# A minibinder against CdiIo1

The target was CdiIo1, from Pseudomonadota.

Target sequence: MSITMALEIQVGATLESIASTLSSLGESCSLGDTRLDANFESSGCQFSVRSLEQPEGIVAEGCSMSWKVGLRGAFHCRGSNLSESWVDIKLFLQELSLNIEFGFVLSFQYESIYAIRDSDGLSFKRSMID

Starting minibinder sequence: MRKFNIEIEQRAGDVFVNVLDLDTGDDQAFFFYYDPAIEGTVLYWDGARYEIPGELTDDEIYDITLAKLRAQ

All structures and binding effects described here were predicted by a model, and none was measured in an experiment.

## The binder's central strands

In terms of predicted binding, the first edit, D27T, left the binder on par with the starting sequence. Binder Asp27, on strand 3, only grazed target Met1, and threonine made similarly faint contact with target Met1 and Ser2. The starting design remained the parent sequence, the best design so far and the basis for the next step.

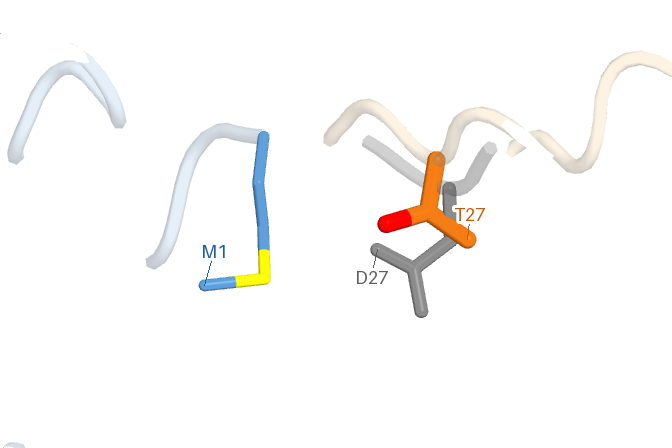
D27T near target Met1, with the old side chain in gray, the new one in orange and the target residue in blue. The close-ups each come from a single predicted structure, whose polar contacts are dashed; the text goes by what most predictions agree on, which may be fewer bonds.

The modeled complex suggested that Y44M tightened binding versus the parent sequence. On strand 4, binder Tyr44 had hydrogen-bonded to target Asp37 and rested against target Gln46, Ser48 and His76. Methionine gave up the bond but kept the packing, and binder Tyr33 gained a hydrogen bond to target Ser48. A flexible side chain may have fitted this surface better than a rigid ring. Y44M was carried forward.

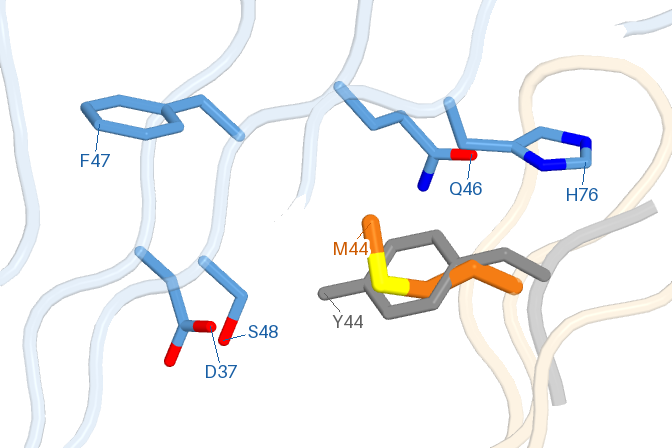
Y44M among target Asp37, Gln46, Phe47, Ser48 and His76.

F16L seemed to hurt predicted binding severely and was dropped. Binder Phe16, on strand 2, had lain against target Thr4, Gln109 and Tyr110, whereas the leucine variant could not be placed reliably on the target. Leucine is also hydrophobic, so the site probably depended on the breadth or flatness of the aromatic ring.

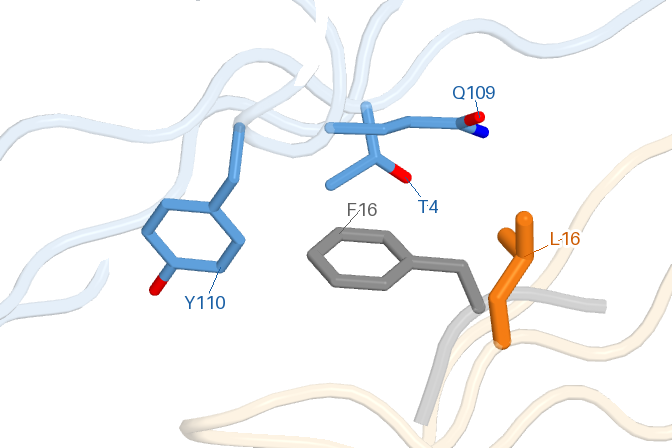
F16L with target Thr4, Gln109 and Tyr110.

Relative to the parent sequence, W45Y gave a roughly equivalent binder in the model. Binder Trp45, on strand 4, had only skimmed target Gln46 and His76, and tyrosine kept a light touch on the histidine. Neither ring appeared to contribute much to the interface, and tryptophan stayed.

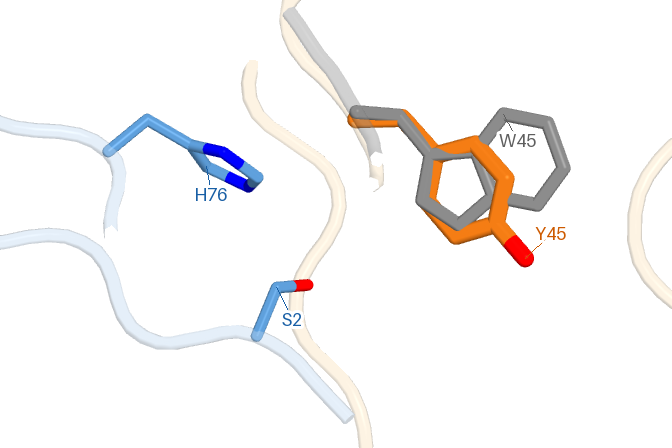
W45Y with target Ser2 and His76.

## Around target Thr4 and Arg35

In simulations of the complex, the A29L variant was predicted to bind far less favorably than the parent sequence. Binder Ala29, on strand 3, had sat against target Ile3 while its backbone hydrogen-bonded to target Ser2 and His76. Leucine added contact with target Thr4 and kept a bond to Ser2, but lost both the backbone-to-backbone pairing with that serine and the bond to His76. Its bulk may have pried the strands apart, and the edit was not kept.

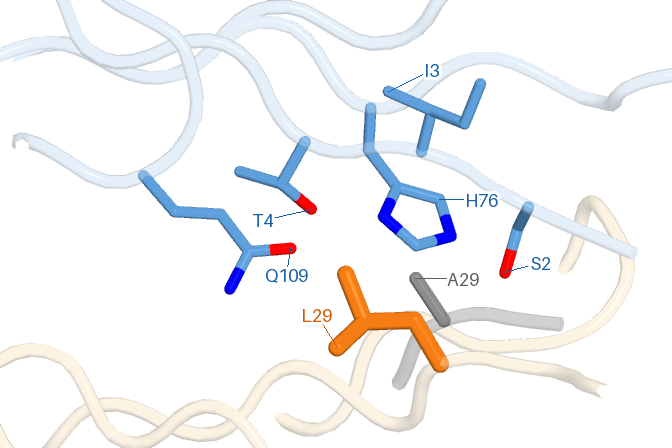
A29L beside target Ser2, Ile3, Thr4 and His76.

F31N likely made the binder much looser than the parent sequence, according to the model. Binder Phe31, also on strand 3, had covered target Thr4 and Ala74, small residues that leave room for a large nonpolar ring. The shorter, polar asparagine hardly reached them, and binder Tyr33 lost its hydrogen bond to target Ser48. Phe31 was retained.

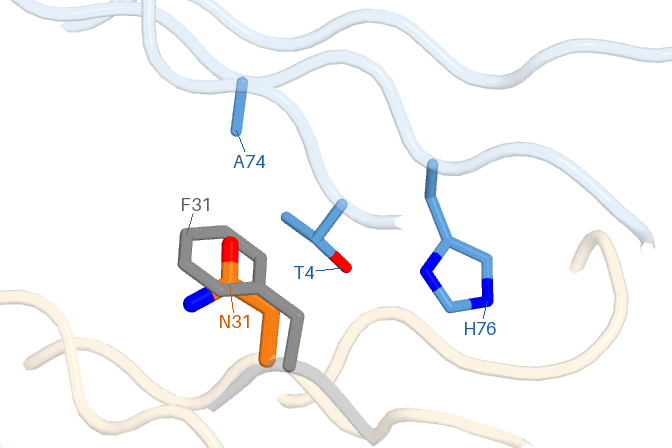
F31N with target Thr4, Ala74 and His76.

For predicted binding, F16N made the binder far inferior to the parent sequence and was discarded. No dependable arrangement of the complex emerged, so the asparagine's contacts were unknown. A small amide presumably could not replace the surface that binder Phe16 had offered to target Thr4, Gln109 and Tyr110.

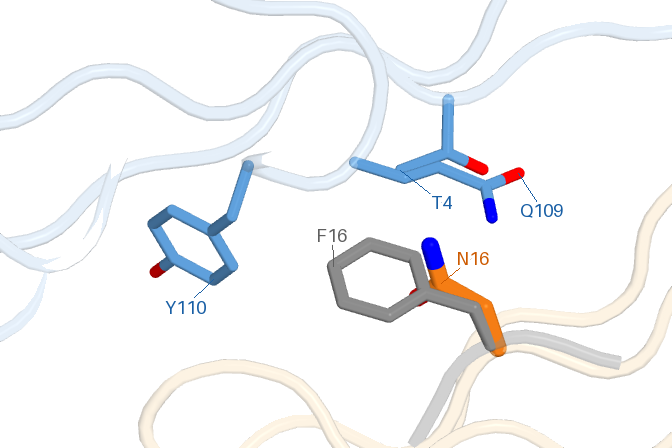
F16N overlaid on the parent sequence's pose, with target Thr4, Gln109 and Tyr110.

Modeling suggested that V42W and R49L together greatly loosened binding versus the parent sequence. Binder Val42, on strand 4, had just brushed target Arg35. Binder Arg49, on strand 5, had formed a salt bridge with target Asp37 despite lying near the like charge of Arg35. The variant had no reliable placement. Crowding by tryptophan or loss of the bridge could have contributed, but this step did not separate them, and neither edit was kept.

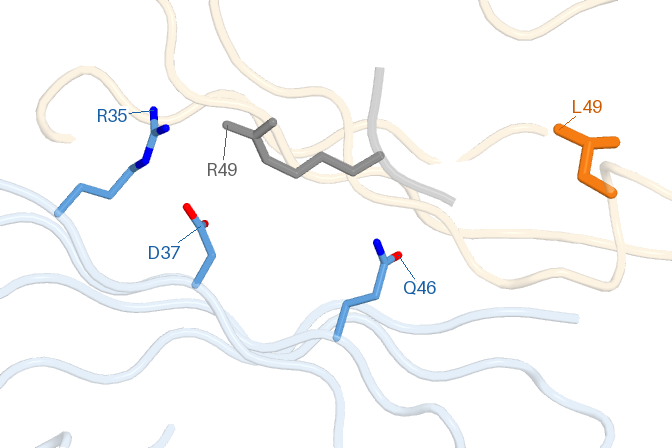
R49L overlaid on the parent sequence's pose, with target Arg35, Asp37 and Gln46.

The pair F16S and F31E seemed to hurt predicted binding badly and was set aside. It removed both binder rings flanking target Thr4, leaving a small hydroxyl and a negative charge, and the model settled on no convincing complex. Each position had already proved sensitive alone, though the shares of these particular edits were unresolved.

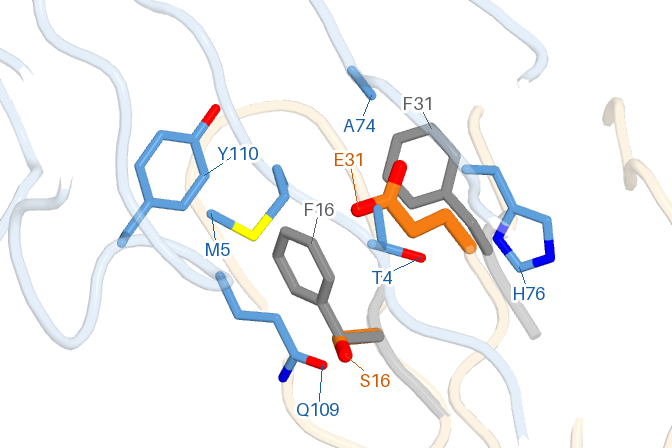
F16S and F31E overlaid on the parent sequence's pose, with target Thr4, Ala74, Gln109 and Tyr110.

## Binder strands 1 and 3 and the loop by target Arg78

Compared with the parent sequence, R11K yielded a binder predicted to be about equivalent. On strand 1, lysine preserved binder Arg11's salt bridge with target Glu61 and its contact with target Tyr110. A hydrogen bond to that tyrosine's backbone disappeared, while the backbone of binder Asp46 gained one to target His76. Either long, positive side chain apparently served, and arginine stayed.

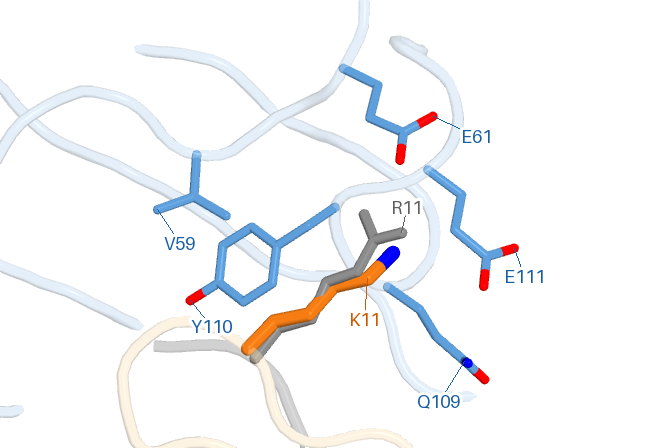
R11K near target Val59, Glu61 and Tyr110.

In the simulated complex, the F30N variant was predicted to bind less favorably than the parent sequence, and it was not adopted. Binder Phe30 had made only marginal contact with target His76, and asparagine made equally marginal contact with target Ser2 and His76. These contacts did not explain the loss. The ring may instead have supported the binder's own fold.

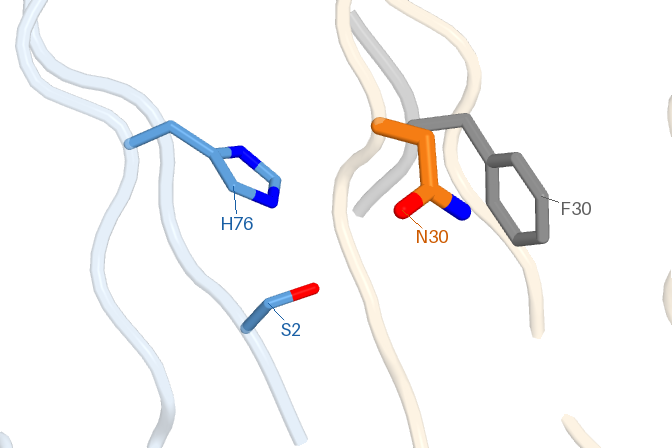
F30N with target Ser2 and His76.

F31S was predicted to make the binder far looser than the parent sequence. Binder Phe31's packing against target Thr4 and Ala74 gave way to glancing contacts with target Thr4 and His76. The backbone of binder Gly47 gained a hydrogen bond to target Gln46, but binder Tyr33 again lost its bond to target Ser48. Like asparagine, serine probably left the nonpolar patch uncovered, and it was rejected.

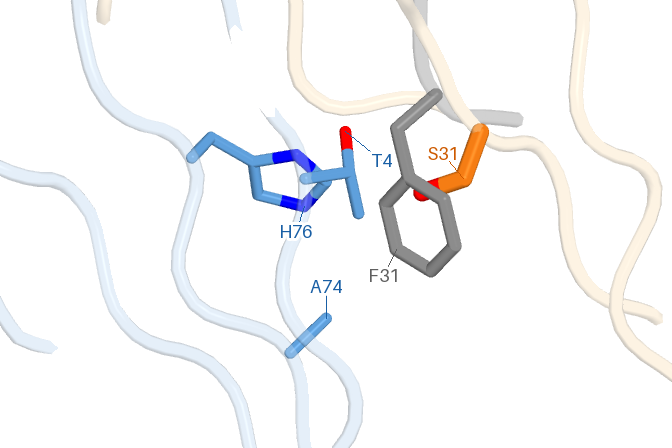
F31S with target Thr4, Ala74 and His76.

In terms of modeled binding, A29E combined with G47P left the binder far inferior to the parent sequence. Binder Ala29 had paired with target Ser2, and binder Gly47, in a loop, had lightly touched target Gln46 and Arg78. The variant could not be positioned with confidence. Glutamate may have crowded the strand pairing, or proline may have distorted the loop. Neither edit was tested alone or carried forward.

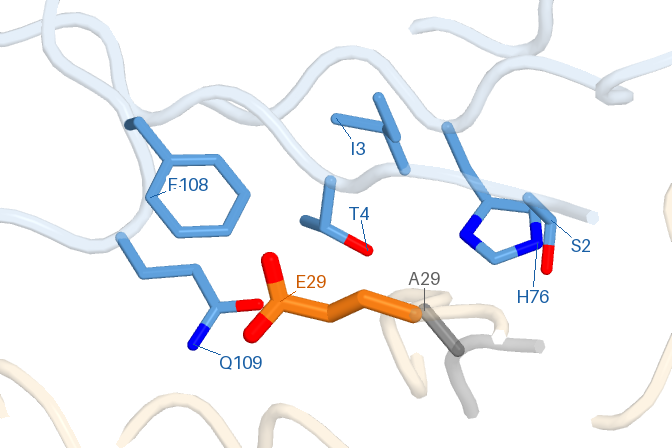
A29E overlaid on the parent sequence's pose, with target Ser2, Ile3, Thr4 and His76.

The modeled complex suggested that D46Y did not appreciably change binding. Binder Asp46, in the same loop, had held target Arg78 through a salt bridge and a backbone hydrogen bond. Tyrosine lost the bridge but kept the backbone bond, leaned on target Ser2 and hydrogen-bonded to the backbone of target Met1. Gains and losses may have canceled, and the parent sequence stood.

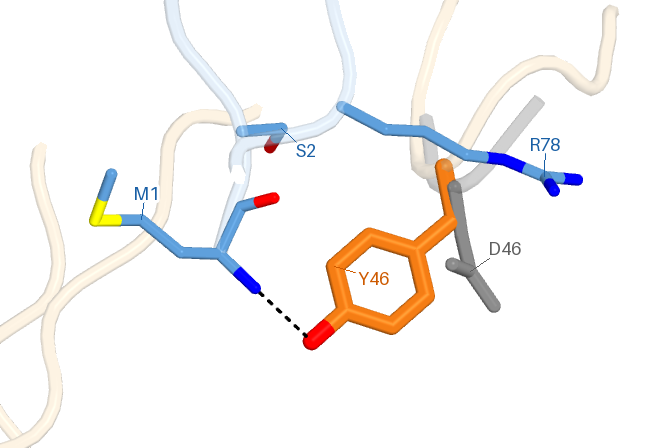
D46Y with target Met1, Ser2 and Arg78.

## The target's N-terminus, Gln109 loop and sheet face

In simulations, the Q28T variant was predicted to bind more favorably than the parent sequence, which it replaced. Binder Gln28, on strand 3, had scarcely met target Met1 and Ser2. Threonine settled against that methionine and hydrogen-bonded to both the backbone and the side chain of the serine. Elsewhere, binder Asn18 gained a hydrogen bond to target Gln109 and the backbones of binder Met44 and Trp45 bonded to target His76, although binder Arg49 lost its salt bridge with target Asp37. Threonine favors strands and holds its hydroxyl near the backbone, which plausibly suited this close approach.

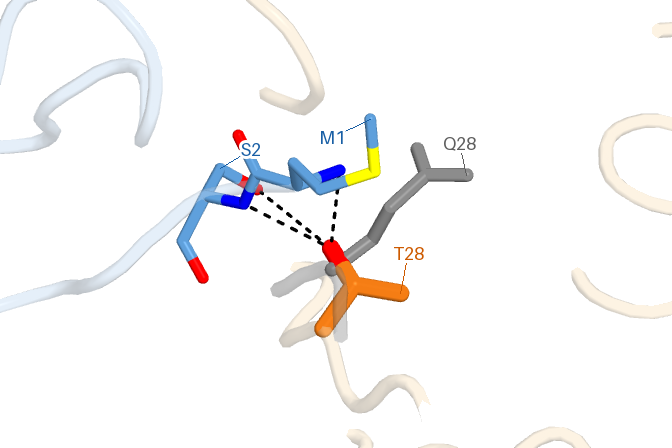
Q28T beside target Met1 and Ser2.

D27T, tried again with binder Thr28 in place, likely made the modeled binder neither tighter nor looser than the parent sequence. Aspartate and threonine both made only slight contact with target Met1, so the position still seemed peripheral. Binder Asp27 was kept.

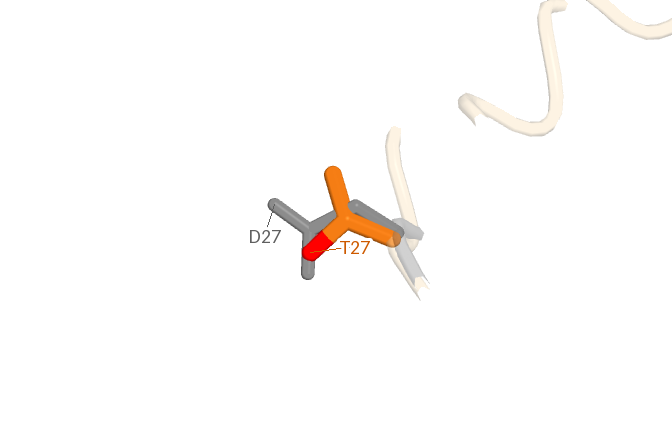
D27T, with no target residue close enough to be drawn.

F16L, repeated on the updated parent sequence, made the binder far inferior in predicted binding and was dropped again. Without the ring against target Thr4, Gln109 and Tyr110, the model once more found no trustworthy placement. The contacts gained with binder Thr28 apparently could not compensate.

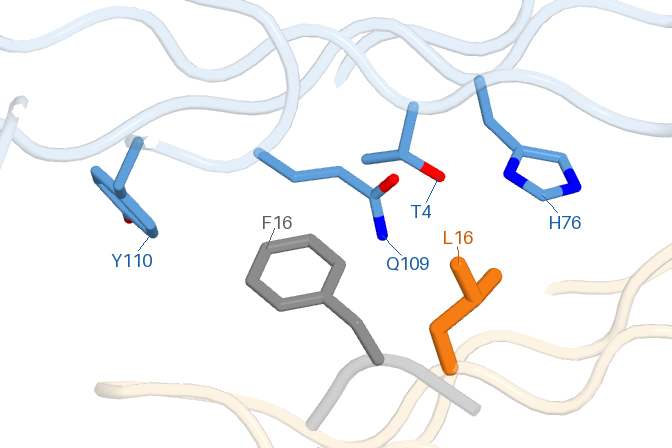
F16L with target Thr4, His76, Gln109 and Tyr110.

The modeled complex suggested that E9K and Y33F together tightened binding versus the parent sequence, and both were kept. On strand 1, binder Glu9 had sat near the like charge of target Glu111. Lysine formed a salt bridge there and hydrogen-bonded to target Gln109. On strand 3, binder Phe33 lacked the hydroxyl that had bonded to target Ser48, but rested against both that serine and target Arg35.

Other contacts shifted in the same step. Binder Ala29 traded a backbone hydrogen bond to target Ser2 for packing against it and a backbone bond to target His76. Binder Thr28 lost its bond to the Ser2 backbone, and binder Met44 reached target Phe47 while losing its backbone bond to His76. Turning repulsion into attraction was a plausible source of the gain, but neither edit was isolated.

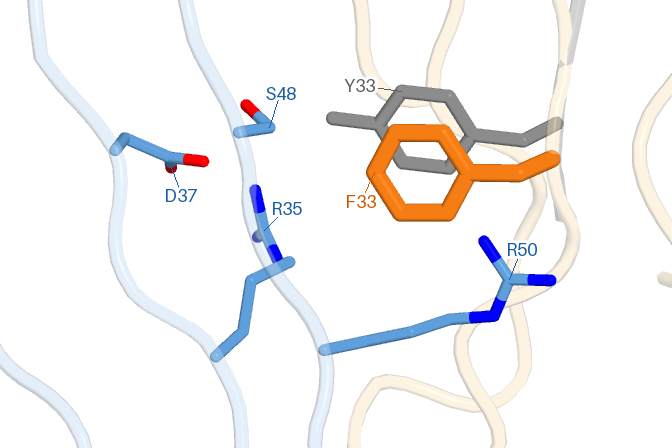
Y33F with target Arg35, Asp37, Ser48 and Arg50.

## The whole interface

The best design of the series carried E9K, Q28T, Y33F and Y44M. It was predicted to bind far better than the starting design, and its interface was modeled with confidence.

Final sequence: MRKFNIEIKQRAGDVFVNVLDLDTGDDTAFFFFYDPAIEGTVLMWDGARYEIPGELTDDEIYDITLAKLRAQ

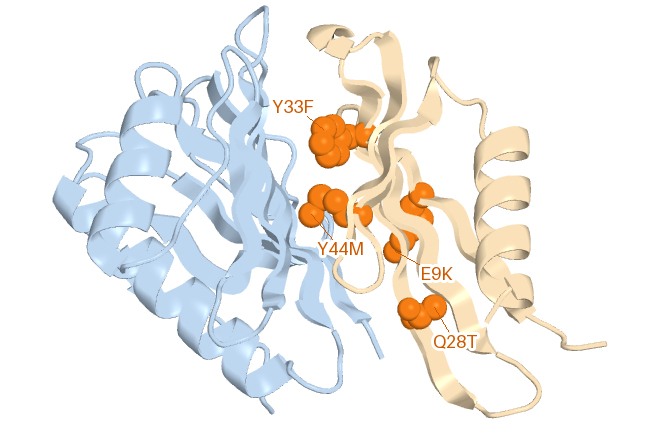
The final complex, with the target in pale blue, the binder in pale orange and the side chains that differ from the start as orange spheres.

The predictions favored phenylalanine at binder positions 16 and 31, covering the target surface formed by Thr4, Ala74, Gln109 and Tyr110. Beside the target's N-terminal strand, they preferred a small alanine at binder position 29 and a hydrogen-bonding threonine at 28. Methionine outranked tyrosine at binder position 44, over target Gln46, Ser48 and His76.

Around this core, the favored design matched the target's charges. Binder Lys9, tested only together with Phe33, faced target Glu111, and either arginine or lysine at binder position 11 suited target Glu61. Binder Arg49 paired with target Asp37 again in the final model. Binder Asp14 met target Arg50, and binder Asp35 and Glu51 met target Arg35, although those acidic positions were never varied. The edits tried at binder positions 27, 45 and 46 made little predicted difference.

The predictions argued against smaller or polar replacements for binder Phe16 and Phe31, including even leucine at 16, against larger side chains at 29, and against asparagine at 30. V42W with R49L and A29E with G47P were disfavored as pairs. Overall, the predictions favored an intact aromatic core and a close approach to the target's N-terminal strand, bordered by complementary charges.